The site on the bacterial endoribonuclease YoeB posed a problem of mixed chemistry: its β-strands carried leucine, valine and isoleucine side chains close to aspartates and arginines. A binder had to cover the nonpolar surface without leaving nearby charges buried and unpaired.

Target sequence: MRLVSDRSAWDDCTHWQTTDRKVLQRINTLIDAALRDPLDGIGKPEQLKYGAAGAWSRRITEEHRLVYLVDGEDLIILQARYHY

Starting nanobody: QVQLQESGGGLVQPGSSLRLSCAASGFDFDEYHMHWVRQAPGKGPEWVSIITFTGSSTNYATSVKGRFSISRDNPSKTLYLQMNSLRPEDSAVYYCARLKFILRDGEIEGAFDYRGQGTQVTVSS

Folding the sequences together gives this model.
């Protein structure tokens, strides 16, 4: 699968690079798992209900989620910070 | 300063088509995924569509899939939504947006980053 990220999702990752590198390592582990199997694996992947067909989240921490969209061969990273 | 300005809405009959436009400025438009969101009176926002920053991938809410088409022109910093086979339930204010999702217990509750003022679409006989 191809990994696709916009500036917004990239800025989430660079936030973690300067703030908490262990969180960034967790994000990279979750992305690798999602690239192998977007629907199953670590981080309790859940399909999101709000309007976005193919959108999923995986748990980074209690407070933060990795949000991604699956579109054919593309894994599109939407967000890697916050969940509220 | 990020600015988004939607246009192209109107009053149309069921089965009609409309093309919405969104002019973007104040940010590097070609570096961001872009979205359409709509809001009917008395309801919360409903996500409609996404297009990736290159335009290579698109996706749609199930309620509009097969009828709506999102596109973008990065040189002119413009986002589009082609809406075909319009129905009364499509009546809403439509916003183009750069989103940051708000999640609640594994659900997207809403989306905040930047959006425009919106353009009204009304589908009635």

All structures and binding effects described here were computed, and none was measured in an experiment. Residues are numbered sequentially along each chain, not by an antibody scheme. Each variant was built on and compared with the reference, the best design up to that point.

## Variant 1: Y32N, G106M

In the starting binder, Tyr32 of CDR1 lay against target Arg7 and Ser8, while Gly106 of CDR3 only grazed target Glu46, Gln47 and Leu48. With Y32N and G106M, the design ranked lower. It could not be placed reliably on the target, so contacts offered no explanation.

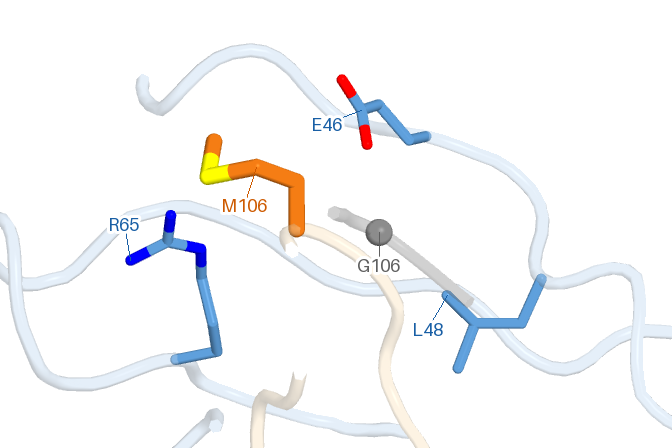
G106M near target Glu46, Leu48 and Arg65, overlaid on the earlier pose, with the old residue gray, the new one orange and the target's residues blue. Here and below, any dashes link polar atoms that lie close in one sampled model; only those that persist from model to model count as bonds in the text.

## Variant 2: K100Y, L103I

Both edits fell in CDR3. Lys100 had hydrogen-bonded to target Ser8, formed a salt bridge with Asp12 and touched Gln79. Leu103 had contacted target Leu48, Arg65 and His83, with a backbone hydrogen bond to Tyr84. The pair was expected to hurt. The binding geometry was uncertain, although losing the lysine's charge pairing was one possible cost.

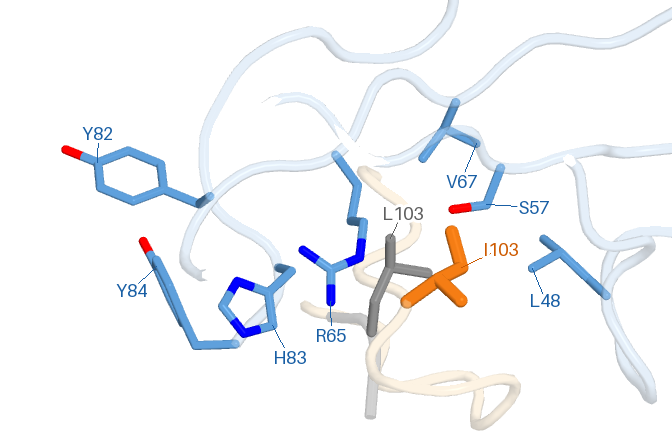
L103I among target residues including Leu48, Arg65, His83 and Tyr84.

## Variant 3: Y32T, R104A

Y32T removed the binder's ring beside target Arg7 and Ser8, and R104A shortened a CDR3 residue bonded backbone to backbone with target Tyr84. This variant came out behind in the prediction and had no dependable pose. Since alanine can still make backbone bonds, the lost ring was a plausible but untested cause.

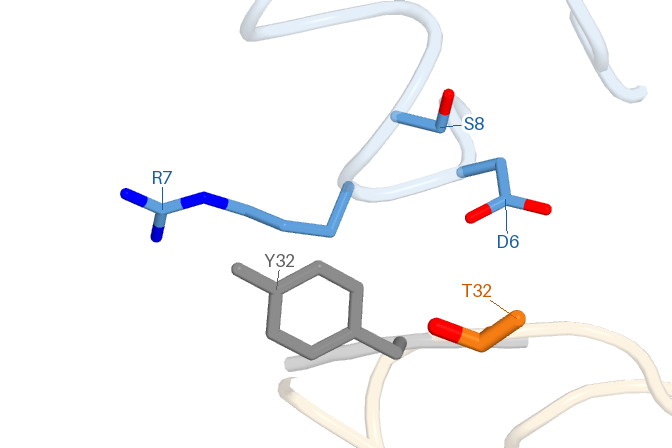
Y32T beside target Asp6, Arg7 and Ser8.

## Variant 4: F53N, K100N

Asparagine replaced both Phe53 in CDR2, which rested on target Ser5 and Asp6, and Lys100, the binder's partner for target Asp12. The result ranked lower, leaving the starting design as the reference. No trustworthy complex emerged to show whether the ring or the charge had mattered.

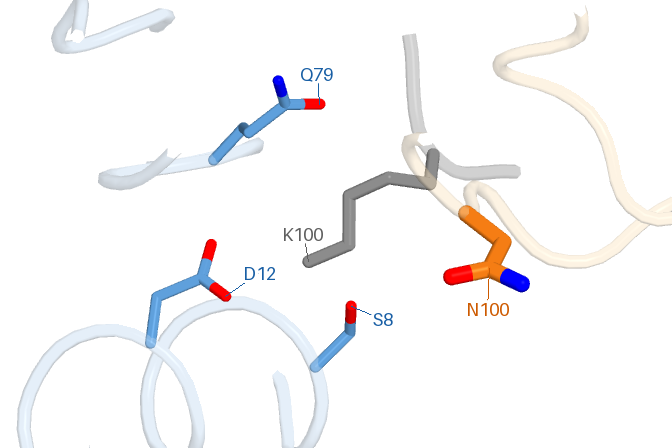
K100N overlaid on the earlier pose, with target Ser8, Asp12 and Gln79.

## Variant 5: T58A, F101Y

Thr58 in CDR2 had hydrogen-bonded through its backbone to target Asp71. Phe101 in CDR3 had covered target Val67 and Leu78, its backbone bonded to Gln79. Together, T58A and F101Y ranked higher and became the new reference.

Tyr101 kept those contacts and added packing against target Leu48 and Gln79, while Ala58 hardly reached Asp71. Binder Leu103 gained target Tyr82 but lost its bond to Tyr84, binder Ile108 reached target Arg65, and binder Lys100 eased off target Gln79. Broader CDR3 packing probably outweighed the losses, though neither edit was tested alone.

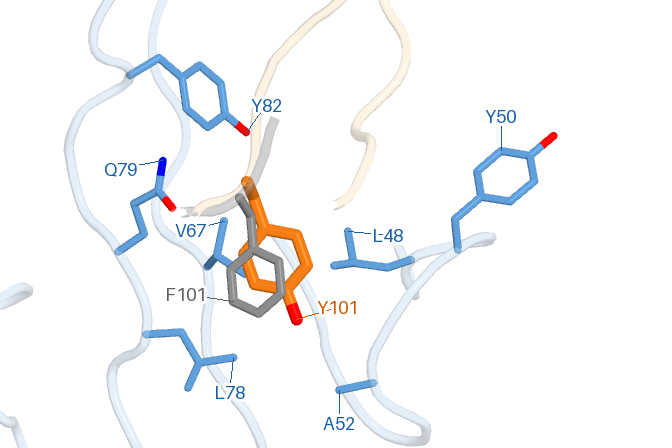
F101Y with target Leu48, Val67, Leu78 and Gln79.

## Variant 6: H33Y, K100R

His33 in CDR1 had been hydrogen-bonded to target Asp6 and in contact with Ile76, whereas binder Lys100 now merely brushed target Gln79. Enlarging both through H33Y and K100R was expected to hurt, and the reference stood. Tyrosine may have fitted the histidine's site poorly, but the pose was too uncertain to tell.

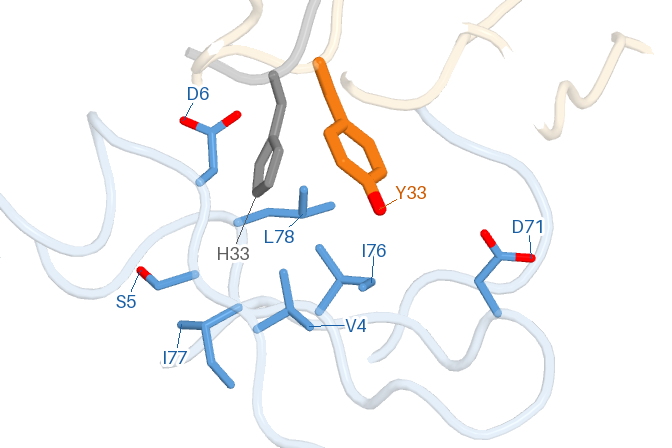
H33Y near target Asp6, Ile76 and Ile77.

## Variant 7: T52I, I108M

Thr52 in CDR2 had touched target Ile76, and Ile108 in CDR3 had leaned on target Leu48 and Arg65. The variant carrying T52I and I108M came out far ahead in the prediction and became the reference.

Both residues kept their partners, with Ile52 adding target Val4 and Met108 adding target Ser57. The binder's own Ser57 gained a hydrogen bond to target Asp71, and its Glu107 lost a salt bridge to target Lys49. Isoleucine likely suited two aliphatic neighbours better than threonine did, while unbranched methionine could reach farther. The credit belonged to the pair.

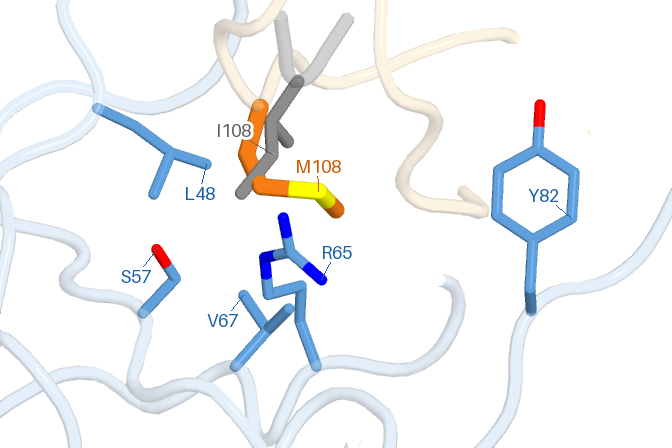
I108M beside target Leu48, Ser57 and Arg65.

## Variant 8: Y101F, M108I

Two binder residues returned to their starting identities: Tyr101, which spanned target Leu48, Val67, Leu78 and Gln79, and Met108, which met target Leu48, Ser57 and Arg65. The design ranked far lower. Phe101 traded target Leu48 for Tyr50, and Ile108 retained only Leu48. The salt bridge to target Lys49 returned without rescuing the variant, suggesting that packing here mattered more than that charge pair.

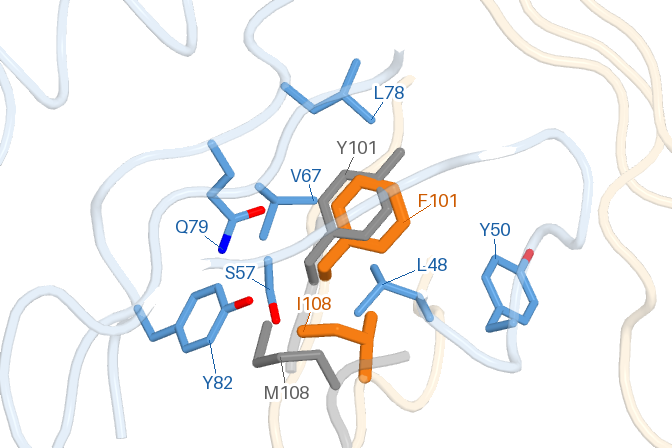
Y101F and M108I with target Leu48, Tyr50, Ser57, Val67 and Leu78.

## Variant 9: S57R, I102T

Binder Ser57 in CDR2 had hydrogen-bonded to target Asp71 and Asp74, and Ile102 in CDR3 had rested against target Tyr82. S57R with I102T was expected to hurt greatly. Arg57 formed a salt bridge with target Asp74 but also came close to target Arg2, so repulsion may have outweighed the pairing. Thr102 touched target Tyr82 and Tyr84, though its greater polarity could also have contributed.

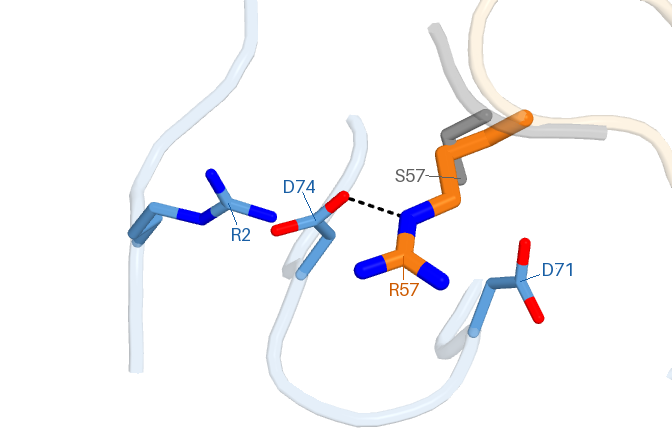
S57R among target Arg2, Asp71 and Asp74.

## Variant 10: T54D, G110I

Thr54 in CDR2 had no persistent target contact, while Gly110 in CDR3 shared a backbone hydrogen bond with target Tyr50. T54D and G110I were together expected to help, and both were carried forward.

Ile110 packed against target Gly51 in place of that bond, and Asp54 likewise found no lasting partner. Binder Ser56 gained a hydrogen bond to target Arg2, while Met108 lost touch with target Ser57. The new packing or a more negative CDR2 might have been responsible, but the contacts did not settle which.

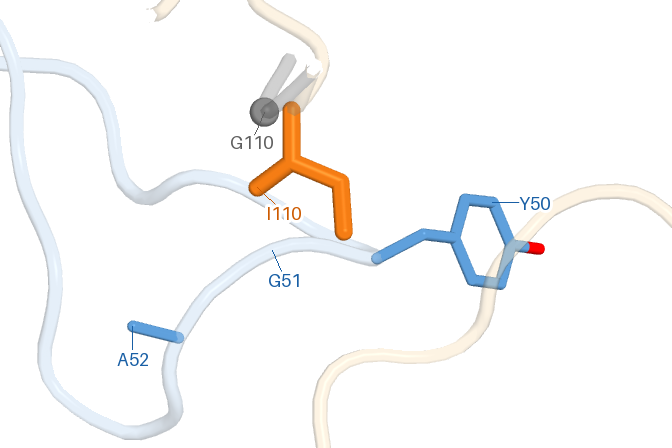
G110I next to target Tyr50, Gly51 and Ala52.

## Variant 11: N59V, Y101M

N59V replaced a CDR2 amide that bonded to the backbone of target Ala53 and touched Asp71. Y101M removed the binder's ring over target Leu48, Val67, Leu78 and Gln79. The prediction put this variant behind the reference. Val59 kept only the Asp71 contact, and Met101 only its backbone bond to Gln79. Either the missing hydrogen bond or the lost ring packing could have explained the drop.

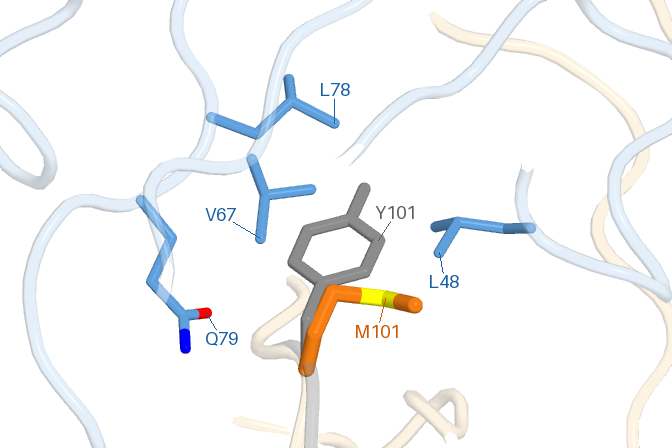
Y101M facing target Leu48, Val67, Leu78 and Gln79.

## Variant 12: H33N, M108A

Binder His33 had contacted target Asp6 and Ile76 and bonded to the backbone of Ile77, while binder Met108 lay on target Leu48 and Arg65. Shrinking them with H33N and M108A gave a design that ranked lower. Asn33 held only target Asp6, and Ala108 only Leu48. CDR2 also shed contacts, and gains at binder Tyr101 and Ile102 apparently could not compensate for the shorter reach.

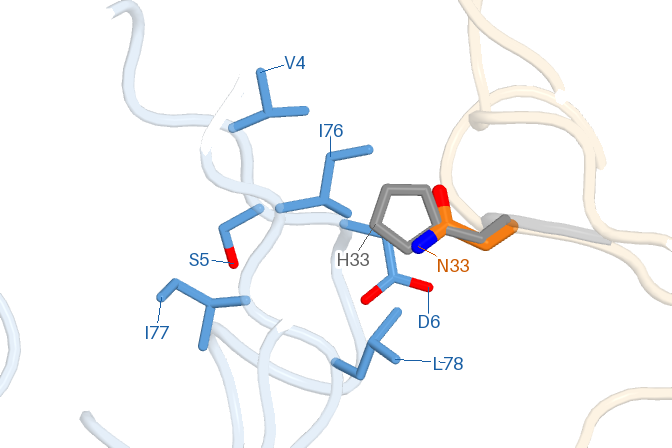
H33N with target Asp6, Ile76 and Ile77.

## Variant 13: H33R, I50V

H33R put a long cation in place of the binder histidine beside target Asp6, Ile76 and Ile77, and I50V trimmed a CDR2 side chain touching target Leu69. This combination came out far behind in the prediction. Without a credible pose, a poor fit for arginine remained only a guess.

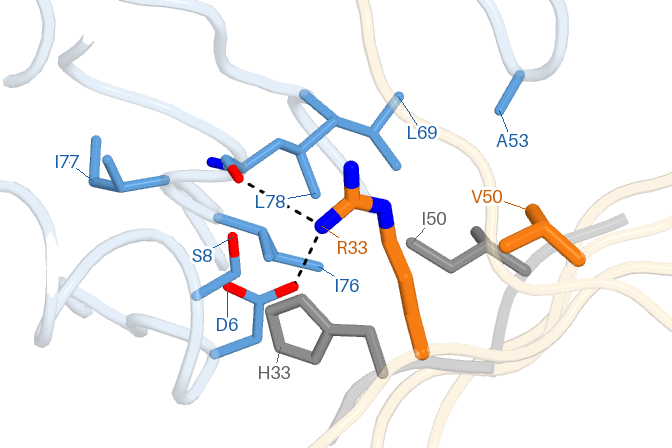
H33R and I50V near target Asp6, Leu69 and Ile76.

## Variant 14: I50W, L103Q

Binder Ile50, which sat on target Leu69, became tryptophan, and binder Leu103, by now only skimming target Arg65 and Tyr82, became glutamine. The variant ranked far lower. Trp50 reached target Leu69 and Ile76, and Gln103 hydrogen-bonded to target Arg65. However, binder Ile52, Phe53 and Tyr101 lost their packing against target Ile76, Ser5 and Gln79, respectively. The bulky indole may have won its contact by displacing its neighbours.

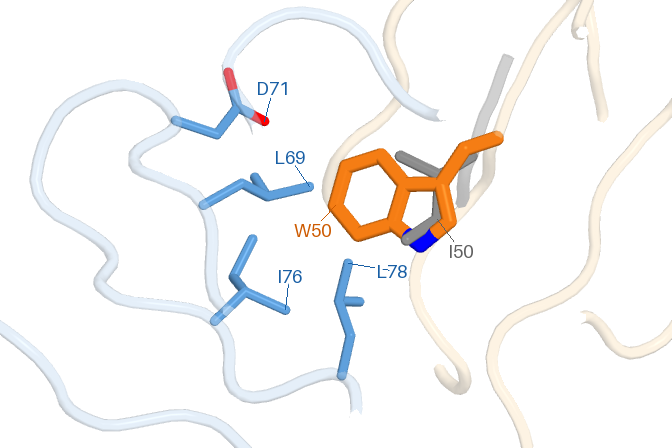
I50W beside target Leu69, Asp71, Ile76 and Leu78.

## Variant 15: Y32W, S56R

Binder Tyr32 still lay against target Arg7 and Ser8, and Ser56 in CDR2 was hydrogen-bonded to target Arg2. Introducing Y32W and S56R was expected to hurt. Trp32 kept the same partners and added none, whereas Arg56 exchanged the hydrogen bond for a positive charge near Arg2. As with S57R, repulsion was a likely contributor.

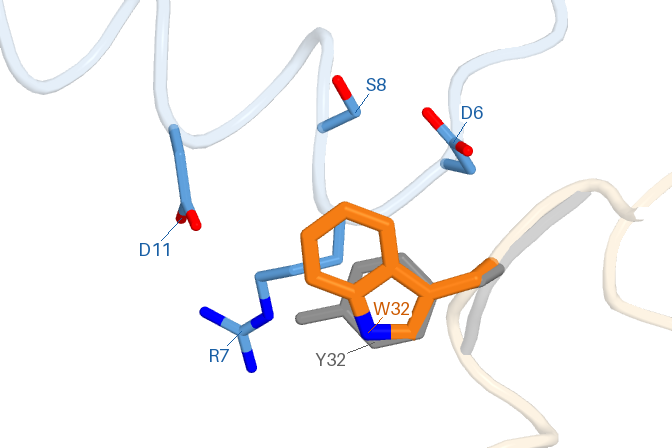
Y32W alongside target Asp6, Arg7, Ser8 and Asp11.

## Variant 16: Y101V, I102L

Y101V removed the CDR3 ring covering target Leu48, Val67, Leu78 and Gln79, and I102L reshaped the adjacent side chain on target Tyr82. The pair came out behind in the prediction. Leu102 still touched Tyr82, but Val101 kept only the backbone bond to Gln79. This echoed Y101M and pointed to lost aromatic packing.

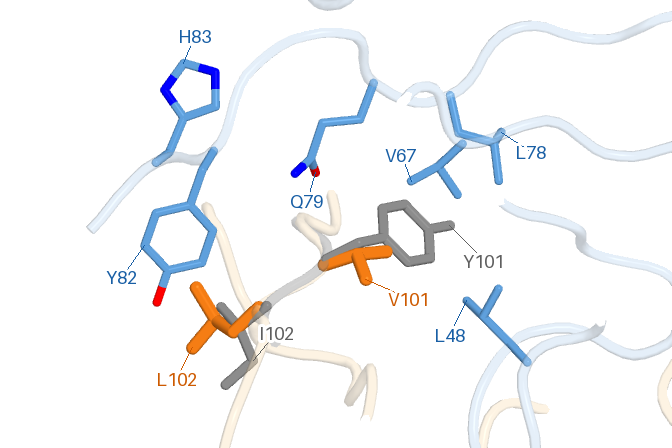
Y101V and I102L with target Leu48, Val67, Leu78, Gln79 and Tyr82.

## The resulting design and what the predictions favored

Variant 10 was the best overall, carrying T52I, T54D, T58A, F101Y, I108M and G110I. It ranked far higher than the start, and its interface was predicted with confidence.

Final sequence: QVQLQESGGGLVQPGSSLRLSCAASGFDFDEYHMHWVRQAPGKGPEWVSIIIFDGSSANYATSVKGRFSISRDNPSKTLYLQMNSLRPEDSAVYYCARLKYILRDGEMEIAFDYRGQGTQVTVSS

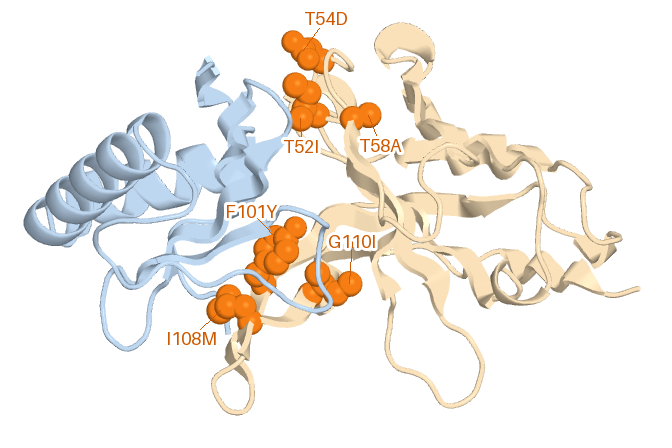
The whole final complex, with the target pale blue, the binder pale orange and side chains that differ from the start as orange spheres.

Because edits came in pairs, preferences at single positions remained inferences. In CDR3, the predictions favored an aromatic ring at 101, preferably tyrosine, over target Leu48, Val67 and Leu78, and a long, flexible methionine at 108 against target Leu48 and Arg65. Nonpolar binder residues Ile102 and Ile110 extended this surface to target Tyr82 and Gly51.

In CDR2, they favored medium aliphatic side chains at 50 and 52 against target Leu69, Val4 and Ile76, with Phe53 alongside. Small, neutral hydrogen-bonding residues at binder positions 56, 57 and 59 suited target Arg2, Asp71, Asp74 and the Ala53 backbone. In CDR1, the preferred design kept Glu31 paired with target Arg7, a ring at 32 and histidine at 33, while framework Trp47 covered target Gly51 to Ala53.

The predictions argued against placing arginine near target Arg2, crowding binder position 50, replacing binder His33, shortening binder Met108 or giving up the binder's rings at 32, 53 and 101.